The surface this binder covers is a compact patch near the start of purine nucleoside phosphoramidase from Chlamydiota, in a sequence that may be only one domain of the protein. The patch combines the chain's first residues, a short helix, the loop that follows it, and the edge of a strand leading into an acidic turn.

Target sequence: MVTIFEKIINKEVSATILYEDDLVIAIKDKFPKAPVHLLIISKKVIESFQEIEKNDLSIVGKMIEVSQKLAKEFKIEKAYRLLTNVGEDAGQSIFHLHFHLLGGRVMSEDVID

Starting design, an antibody Fv: VH: EVQLQQSGPVLVKPGASVKISCKASGYTFTDYAMHWVRQSNGKSLEWIGRISINSDVTSYKHNFKDKASLTVDKSSSTAYMELHSLTSEDSAVYYCARVYPPYWGQGTTLTVSS VL: QAVVTQESALTTSPGETVTLTCRSSTGAVTEDNYANWVQEKPDHLFTGLIAGTSDRNPGVPARFSGSLIGDKAALTITGAQTEDEAIYFCALFYNDLQVFGGGTKLTVL

This is the structural model for those sequences.
Amino acid sequence: MVTIFEKIINKEVSATILYEDDLVIAIKDKFPKAPVHLLIISKKVIESFQEIEKNDLSIVGKMIEVSQKLAKEFKIEKAYRLLTNVGEDAGQSIFHLHFHLLGGRVMSEDVID
Amino acid sequence: EVQLQQSGPVLVKPGASVKISCKASGYTFTDYAMHWVRQSNGKSLEWIGRISINSDVTSYKHNFKDKASLTVDKSSSTAYMELHSLTSEDSAVYYCARVYPPYWGQGTTLTVSS
Amino acid sequence: QAVVTQESALTTSPGETVTLTCRSSTGAVTEDNYANWVQEKPDHLFTGLIAGTSDRNPGVPARFSGSLIGDKAALTITGAQTEDEAIYFCALFYNDLQVFGGGTKLTVL
């Protein structure tokens, strides 16, 4: 069964696409938790951050580069949170590697909401 | 400018196989999955399946898993559906389609006649 | 298996507003069903109108709009025209599978 991210990558369902190349797609989160809430997604299906292999590091490098570019574009480059969840007990609901880029508000030091 | 051009009508005998083509133009072929649908005599539409162009990952409606095989040729921007073990009940018009934004091919009429 | 249900036929007049509906046997239609609408005219001419519940295809007249109304997806034609006489199909996604409704024949008199 394909994930929602696979459907978005294959243009079968709607999403606000902010960046796309051969390795990465970035979209707005449909249910944002901050004024800026972006998802940076690997086009290759990698189940989670823990499943990244040596041969995948160029994809992750691109995801980092895109995160920085979008932070500047959205004018949050001086204050954002970048995170990824690993496993259901850590809040991962879509088992397809992605980063959350969150910003546009003052955020506390509390890392657990 | 988006166009999906399908191969022409086909007449075959029961038991045969046929391969229907769908040539895409006016967009980046590899960015969009291709879906296949048929319209049988009397109006109903049945979704057959889909293929992801880059990964070749396919999904089929259960009753088409042994009937249809979806493939692509990226170099010619062409999607293919092969239909197997044809019976008169497979006579229909077959369409390729993109879903978002939606564009449909002109259809390919398949007639299976003894 | 999910069943998608549409009105079999509707009649309207030029200038009137008409709404076609699309119901799921599995429960309420939501944004996660990505409702899409296609128009069939004579000689098997299919034109995609709406996808993603409400996103109108480029070139489709503004009188066509898509939405969720109650538990159903809906296609609304505001100010119907005689050329809108056609058969309209909706389709709903259930994960990576699509299911089409039976189609609504719209007559514009």
């Amino acid at each position: 069964m394909v994930t929602i991210f696979e459907k978005i990558i294959n243009k079968e369902v709607s999403a606000t696409i902010l960046y796309e190349d051969d390795l990465v797609i970035a979209i707005k989160d449909k249910f944002p938790k901050a004024p800026v809430h972006l998802l940076i997604i690997s086009k290759k299906v990698i189940e989670s951050f823990q499943e990244i292999e040596k041969n995948d590091l160029s994809i992750v490098g691109k995801m980092i580069e895109v995160s920085q570019k979008l932070a500047k574009e959205f004018k949050i480059e001086k204050a954002y949170r970048l995170l990824t969840n690993v496993g259901e007990d850590a809040g991962q609901s879509i088992f397809h590697l992605h980063f959350h880029l969150l910003g546009g508000r003052v955020m506390s030091e509390d890392v657990i909401d | 400018e988006v166009q999906l051009q399908q191969s022409g009508p086909v007449l075959v005998k029961p038991g045969a196989s046929v391969k229907i083509s769908c040539k895409a133009s006016g967009y980046t072929f590899t960015d969009y999955a291709m879906h296949w649908v048929r319209q049988s005599n009397g109006k109903s539409l049945e979704w057959i399946g889909r293929i992801s162009i880059n990964s070749d990952v396919t999904s089929y409606k259960h009753n088409f898993k042994d009937k249809a095989s979806l493939t692509v040729d990226k170099s010619s921007s062409t999607a293919y559906m092969e239909l197997h073990s044809l019976t008169s009940e497979d006579s229909a018009v077959y369409y390729c389609a993109r879903v978002y934004p939606p564009y449909w091919g002109q259809g390919t009429t398949l007639t299976v006649s003894s | 298996q999910a069943v998608v249900t549409q009105e079999s036929a509707l009649t309207t007049s030029p200038g009137e507003t008409v709404t076609l509906t699309c119901r799921s046997s599995t429960g309420a239609v939501t944004e996660d069903n990505y409702a899409n609408w296609v128009q069939e005219k004579p000689d098997h001419l299919f034109t995609g109108l709406i996808a993603g519940t409400s996103d109108r295809n480029p070139g489709v007249p503004a009188r066509f709009s898509g939405s969720l109304i109650g538990d159903k997806a809906a296609l609304t034609i505001t100010g119907a025209q005689t050329e809108d006489e056609a058969i309209y199909f909706c389709a709903l996604f259930y994960n990576d599978l699509q299911v089409f409704g039976g189609g609504t024949k719209l007559t514009v008199l």

Residues are numbered sequentially along each chain. Structures and binding changes alike are computed, and no measurement confirms them; whether any of these designs really binds is unknown.

The centre of the patch is the target loop Lys11, Glu12, Val13 and Ser14. In the starting design, VH Arg50 forms a salt bridge with Glu12, VH His35 hydrogen-bonds to it, and VH Tyr100 lies across Glu12, Val13 and Ser14. VH Tyr32 covers Lys11. Where the helix ends, VH Ala33 and Ser52 hydrogen-bond to Asn10, Ala33 through its backbone. VH Asp31 sits close to Glu20 on the strand, one negative charge beside another. VL covers the other side: Tyr34 touches Ile4 and Val13, Asn95 reaches Met1 and Lys7, and Asp96 rests against Val2.

## VL G52L

Gly52 sits in CDR-L2 and makes no steady contact with the target. The change puts a bulky, greasy side chain where there is none. Predicted affinity decreases sharply, and the parent stays as it is. The model finds no reliable placement for the variant, so there are no new contacts to read. The old contacts don't explain the loss either; the added bulk of leucine is a possible cause, no more.

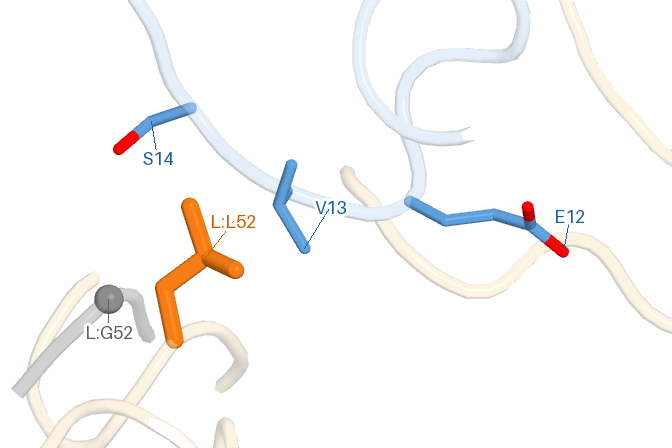
Close-up of VL G52L, with the old side chain gray, the new one orange and target residues Glu12, Val13 and Ser14 blue. Each close-up shows one of several predicted models, with close polar atoms joined by dashes; some don't hold up in repeat predictions, and the text doesn't count them.

## VH S52N

Ser52, in CDR-H2, hydrogen-bonds to the target's Asn10. Asparagine is also polar and able to hydrogen-bond, but it is larger. The result is a large predicted loss, and Ser52 stays. No trustworthy pose emerges for the variant. Since both residues are polar, the extra size of asparagine is the likelier problem.

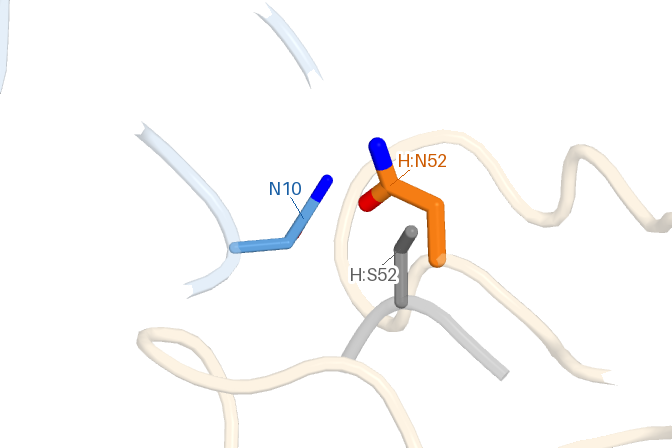
Close-up of VH S52N beside target residue Asn10.

## VH Y100K

Tyr100, in CDR-H3, lies against the target's Glu12, Val13 and Ser14. The change replaces its aromatic ring with a long, positively charged chain. Predicted binding is far weaker, so the parent keeps Tyr100. The model cannot place the variant with confidence. A charged chain probably makes a poor substitute for a ring against a surface that includes Val13.

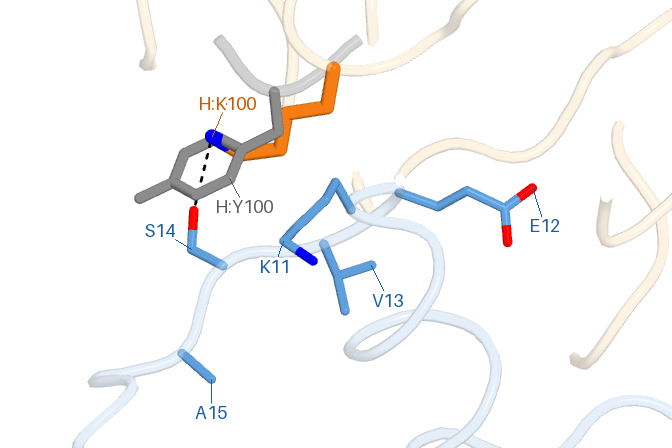
Close-up of VH Y100K with target residues Lys11, Glu12, Val13, Ser14 and Ala15.

## VL Y34G + F93H

Two VL changes arrive together. Tyr34, in CDR-L1, touches the target's Ile4 and Val13; Phe93, in CDR-L3, only grazes Glu12. Predicted affinity stays about the same, and neither change is carried forward. Gly34 has no steady contact with the target, while the His93 side chain hydrogen-bonds to the backbone of Glu12. The new hydrogen bond may offset the lost packing, or neither position may matter much; the pair cannot separate these readings.

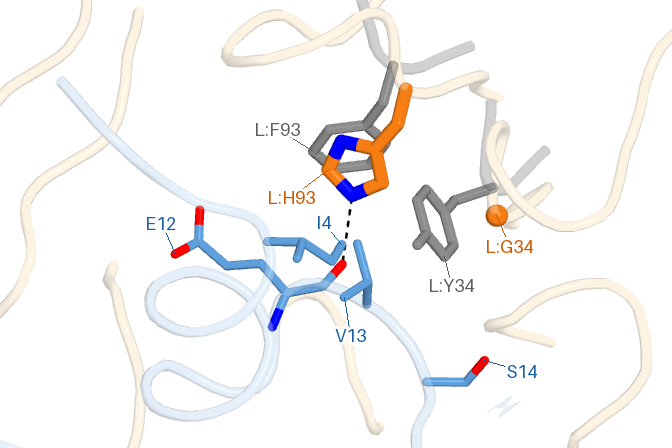
Close-up of VL Y34G and F93H with target residues Ile4, Glu12, Val13 and Ser14.

## VH V57A + Y100F

Val57, in CDR-H2, has no steady contact with the target, and Tyr100 still covers Glu12, Val13 and Ser14. One change trims a small nonpolar side chain; the other keeps the ring at position 100 but removes its hydroxyl. Together they bring a large drop in predicted affinity, and both are left out of the parent. The variant has no dependable pose. The contacts don't show which change is responsible, so this is not clear evidence that the tyrosine hydroxyl is essential.

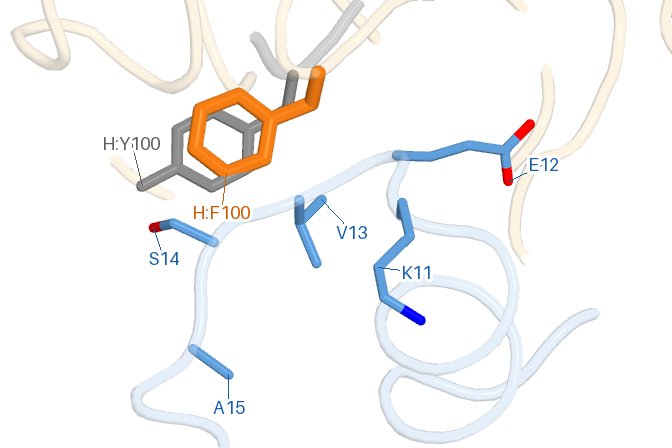
Close-up of VH Y100F, one of the variant's two changes, with target residues Lys11, Glu12, Val13, Ser14 and Ala15.

## VH Y100T

Here Tyr100 changes alone, to a small polar residue, at the same contact with Glu12, Val13 and Ser14. The model predicts much weaker binding, and the parent is unchanged. Once more the placement is too uncertain to describe. Threonine offers far less nonpolar surface than tyrosine, which probably leaves this part of the loop poorly covered.

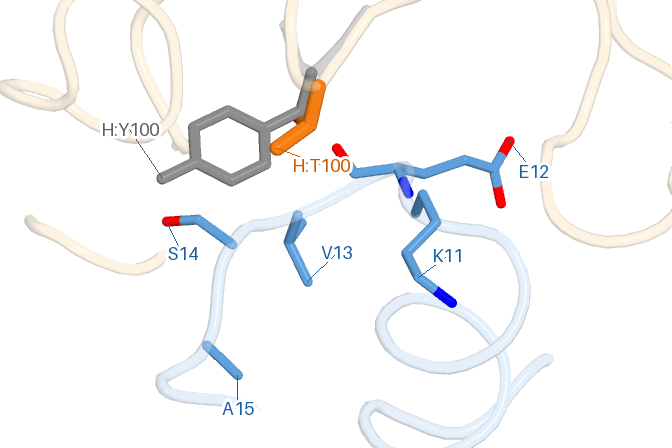
Close-up of VH Y100T with target residues Lys11, Glu12, Val13, Ser14 and Ala15.

## VH D31Y

Asp31, in CDR-H1, sits near the target's Glu20, and both are negatively charged. The change exchanges the acid for a large, uncharged aromatic residue. Predicted affinity increases greatly, and D31Y is carried forward into a new parent. Tyr31 lies against Glu20 and Asp21, and its backbone hydrogen-bonds to Lys11. Elsewhere, VH Val99 now rests on Glu12, and the backbones of VH Tyr100 and Lys11 hydrogen-bond to each other. Removing a negative charge from an acidic edge is a likely part of the gain.

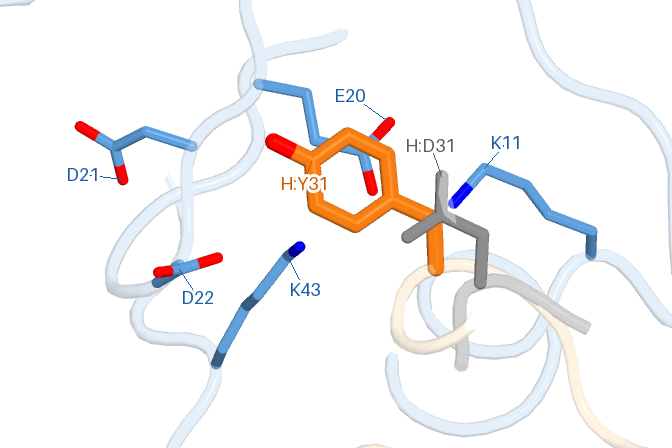
Close-up of VH D31Y with target residues Lys11, Glu20, Asp21, Asp22 and Lys43.

## VH Y31F

Tyr31 now covers Glu20 and Asp21, with its backbone bonded to Lys11. Phenylalanine keeps the ring and drops the hydroxyl. There is a further predicted gain, plain but smaller than the last, and the parent now carries Phe31. The listed contacts are the same as before, so they don't explain the improvement. They do suggest that the hydroxyl isn't needed here, and leaving a polar group out of the contact may help.

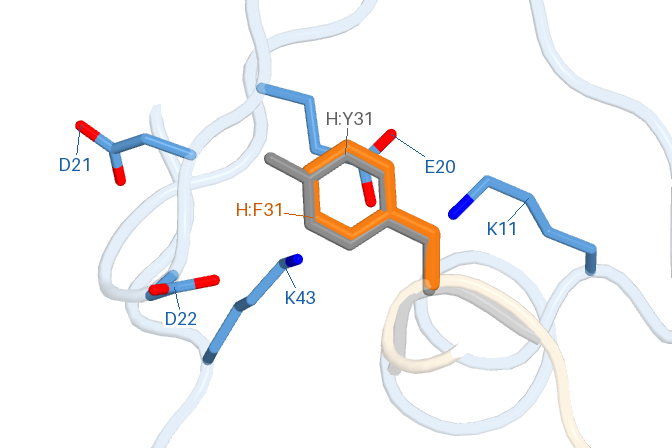
Close-up of VH Y31F with target residues Lys11, Glu20, Asp21, Asp22 and Lys43.

## VH F31L

Phe31 holds the same contacts with Glu20, Asp21 and Lys11. Leucine is also nonpolar, but it has no aromatic ring. Predicted affinity falls steeply, and Phe31 stays. Leu31 makes only marginal contact with Ile9, Asn10, Lys11, Glu20 and Lys43, and its backbone bond to Lys11 is gone. VH Val99 and VL Phe93 also come away from Glu12, although VL Asp32 gains a salt bridge with the target's Lys30. A nonpolar side chain alone does not appear to be enough here; the flat ring probably matters.

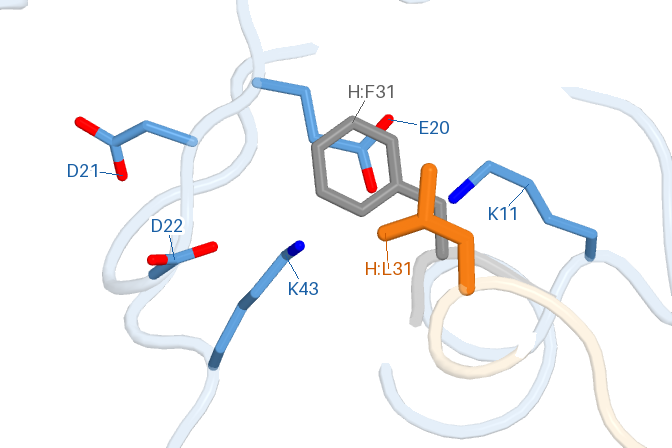
Close-up of VH F31L with target residues Lys11, Glu20, Asp21, Asp22 and Lys43.

## VH R50N

Arg50, in CDR-H2, forms a salt bridge with the target's Glu12. Asparagine is shorter and uncharged, though still polar. Predicted binding is weaker, by a plain rather than a large margin, and the parent keeps Arg50. Asn50 does hydrogen-bond to Glu12, and VH Asn54 now touches Lys43, but VH Ala33 loses its packing against Glu12. A neutral hydrogen bond probably makes up only in part for the missing positive charge.

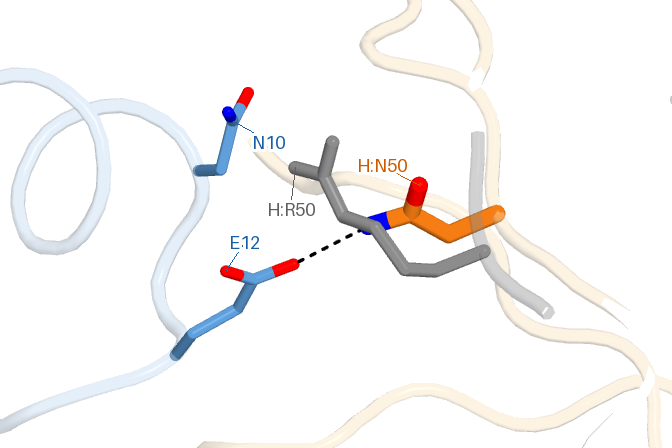
Close-up of VH R50N with target residues Asn10 and Glu12.

## VH R50Q

The salt bridge between Arg50 and Glu12 is again the contact at stake. Glutamine is longer than asparagine but equally uncharged. The predicted loss is large, and the change is not kept. Gln50 hydrogen-bonds to Glu12, VH Thr30 picks up a hydrogen bond to Asp22, and VH Asn54 touches Lys43. Against that, VH Ala33 and His35 lose their contacts with Glu12. The extra length doesn't rescue the variant, which fits a need for positive charge opposite this acid.

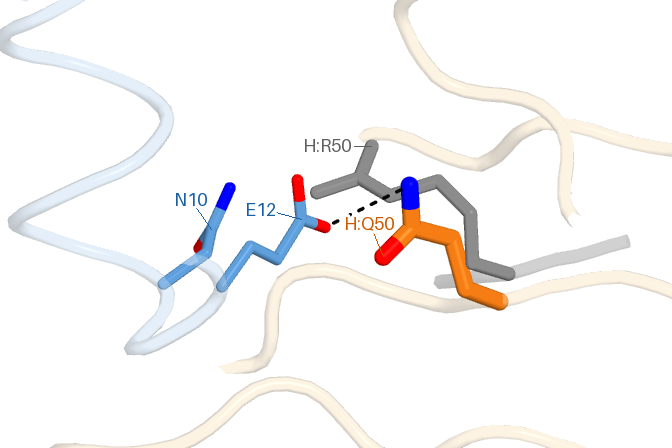
Close-up of VH R50Q with target residues Asn10 and Glu12.

## VH F31V

Phe31 lies on Glu20 and Asp21, and its backbone bonds to Lys11. Valine is nonpolar, small and branched. Predicted affinity decreases by a large margin, and the parent keeps its phenylalanine. The variant yields no pose firm enough to interpret. Valine has neither the size nor the aromatic face of phenylalanine, a likely reason for the loss.

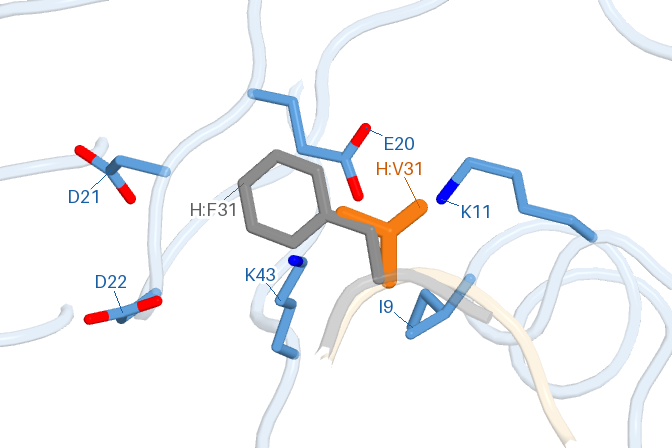
Close-up of VH F31V, laid onto the earlier design's pose, with target residues Ile9, Lys11, Glu20, Asp21, Asp22 and Lys43.

## VH R50D

This change reverses the charge at the Arg50 salt bridge, placing an acid opposite Glu12. Predicted binding becomes far weaker, and Arg50 remains. Asp50 sits close to Glu12 with no favorable contact between them, and VH Ala33 no longer packs there. Repulsion between two negative charges is the likely cause.

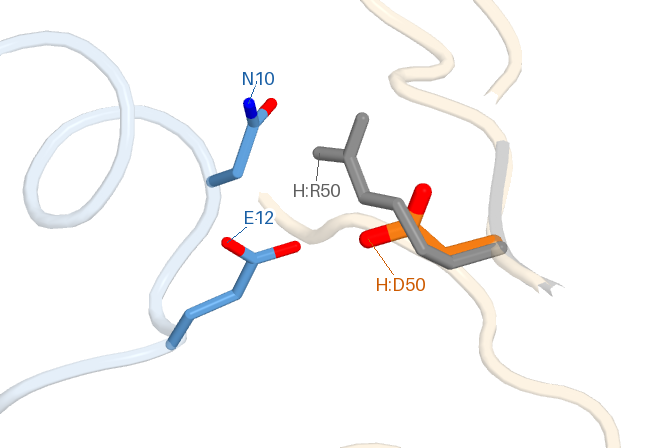
Close-up of VH R50D with target residues Asn10 and Glu12.

## VH I53T + Y100L

Ile53, in CDR-H2, makes slight contact with the target's Asn10. Tyr100 covers Val13 and Ser14, and its backbone bonds to that of Lys11. The first change brings in a smaller, polar side chain; the second replaces the ring with a compact nonpolar one. The pair gives a plain predicted gain, and both changes enter the parent. Thr53 still only brushes Asn10. Leu100 lies on Lys11, Val13 and Ser14 without the backbone bond, and Val99 leaves Glu12. VL Asn95 now hydrogen-bonds to Lys7 through its side chain instead of its backbone. Leucine's nonpolar surface suits Val13, but the contacts don't settle which change helps.

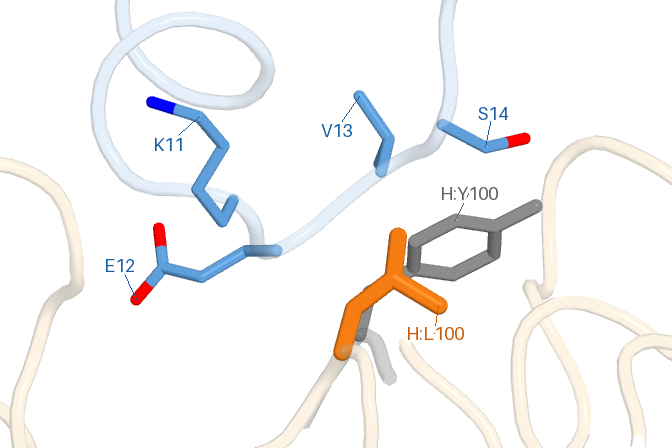
Close-up of VH Y100L, one of the variant's two changes, with target residues Lys11, Glu12, Val13 and Ser14.

## VH F31M

Phe31 still rests on Glu20 and Asp21, its backbone bonded to Lys11. Methionine is nonpolar and fairly long, but flexible and not aromatic. A large predicted loss follows, so Phe31 stays. Met31 keeps its contact with Glu20 but loses both Asp21 and the bond to Lys11. Length without a rigid ring seems a poor replacement.

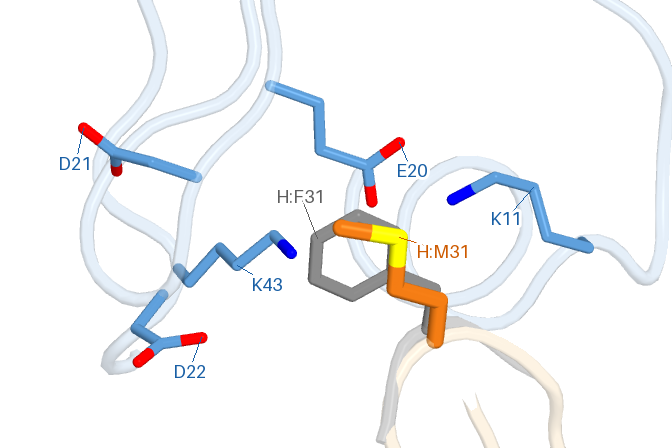
Close-up of VH F31M with target residues Lys11, Glu20, Asp21, Asp22 and Lys43.

## VH R50H + VL D55Y

This variant changes both chains. VH Arg50 holds its salt bridge with Glu12, while VL Asp55, in CDR-L2, lightly touches Ser14. Predicted affinity drops sharply, and neither change is retained. His50 hydrogen-bonds to Glu12, Tyr55 finds no steady partner, and VH Ala33 loses its packing on Glu12. Histidine is mostly uncharged at neutral pH, so a weakened charge pairing may contribute, but the share due to D55Y is unknown.

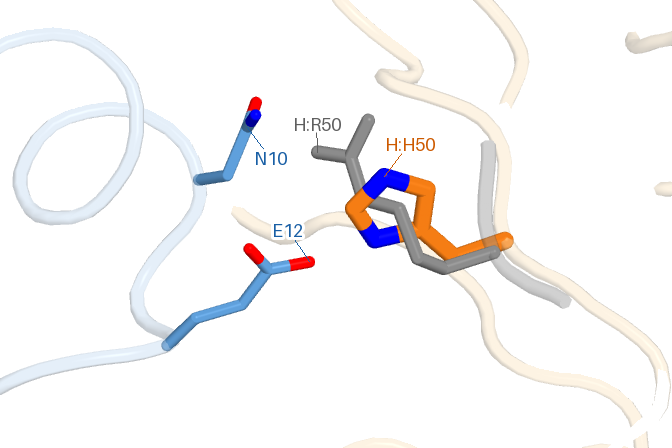
Close-up of VH R50H, one of the variant's two changes, with target residues Asn10 and Glu12.

## VL D96G

Asp96, in CDR-L3, rests against the target's Val2. Glycine removes the side chain entirely. The model predicts a large loss of affinity, and Asp96 stays in the parent. No well-defined pose is available for the variant. Losing the side chain that covers Val2 is a plausible cause, though that single contact may not account for so large an effect.

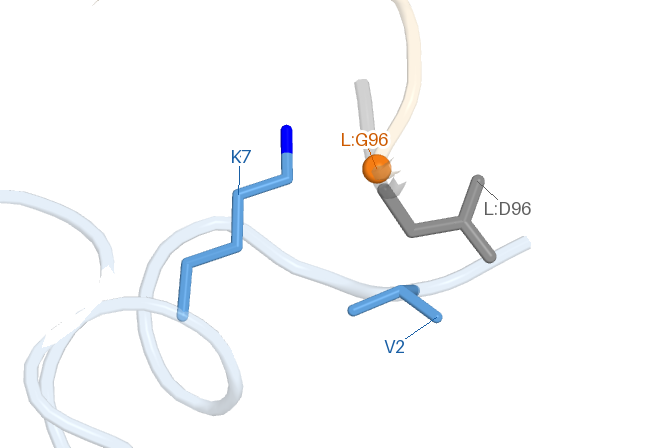
Close-up of VL D96G, laid onto the earlier design's pose, with target residues Val2 and Lys7.

## VL Y34F + N95S

Tyr34 touches Val13, and the Asn95 side chain hydrogen-bonds to Lys7. One change removes a hydroxyl; the other shortens a polar side chain. Predicted affinity is essentially level with the parent's, and neither change is adopted. Phe34 keeps the contact with Val13, and Ser95 still bonds to Lys7, now through its backbone. With both contacts preserved in some form, a level result is unsurprising, though small opposing effects could be hidden.

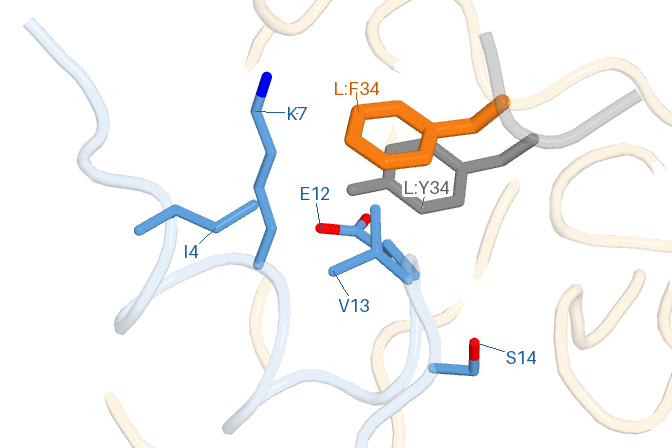
Close-up of VL Y34F, one of the variant's two changes, with target residues Ile4, Lys7, Glu12, Val13 and Ser14.

## The best design

The best design overall is the parent that carries D31F, I53T and Y100L in VH, with VL unchanged from the start. Its predicted affinity is much higher than the starting design's, and its modelled interface is confident.

Final design: VH: EVQLQQSGPVLVKPGASVKISCKASGYTFTFYAMHWVRQSNGKSLEWIGRISTNSDVTSYKHNFKDKASLTVDKSSSTAYMELHSLTSEDSAVYYCARVLPPYWGQGTTLTVSS VL: QAVVTQESALTTSPGETVTLTCRSSTGAVTEDNYANWVQEKPDHLFTGLIAGTSDRNPGVPARFSGSLIGDKAALTITGAQTEDEAIYFCALFYNDLQVFGGGTKLTVL

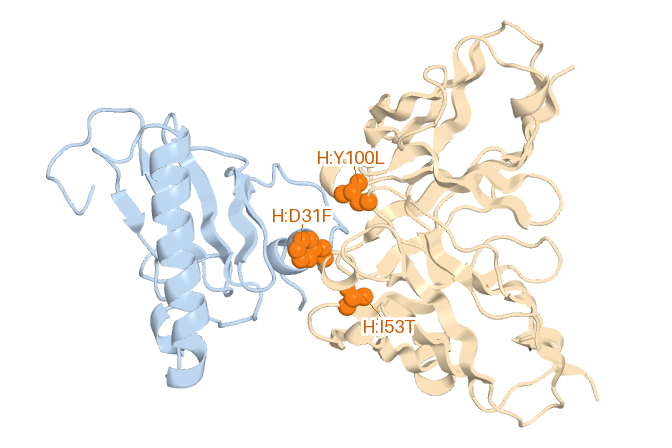
The whole final complex, with the target pale blue, the binder pale orange and the side chains that differ from the start shown as orange spheres.

## What this target wants from a binder

The predictions favor an aromatic residue at VH position 31, over Glu20 and Asp21. Phenylalanine does better than tyrosine, and both do better than the original aspartate. Leucine, valine and methionine all lose heavily, so being nonpolar is not enough.

At VH position 50, the predictions favor arginine opposite Glu12. Asparagine and glutamine still hydrogen-bond to that acid yet lose affinity, and aspartate, with its like charge, loses heavily. Histidine also fares badly, though only in company with a second change.

VH position 100 faces Val13 and Ser14 and appears to want nonpolar surface. Lysine and threonine are poor there. Leucine belongs to a winning pair and phenylalanine to a losing one, in different parents, so neither can be judged alone.

The predictions also favor keeping serine at VH position 52, near Asn10, glycine at VL position 52, and aspartate at VL position 96, near Val2. Each rests on a single substitution, so what else those sites might accept is unknown. VL positions 34, 93 and 95 look more forgiving, but they change only in pairs, where effects could cancel. VH Tyr32, Ala33 and His35 also contact the central loop in the final model; none of them is varied here, so their importance remains open.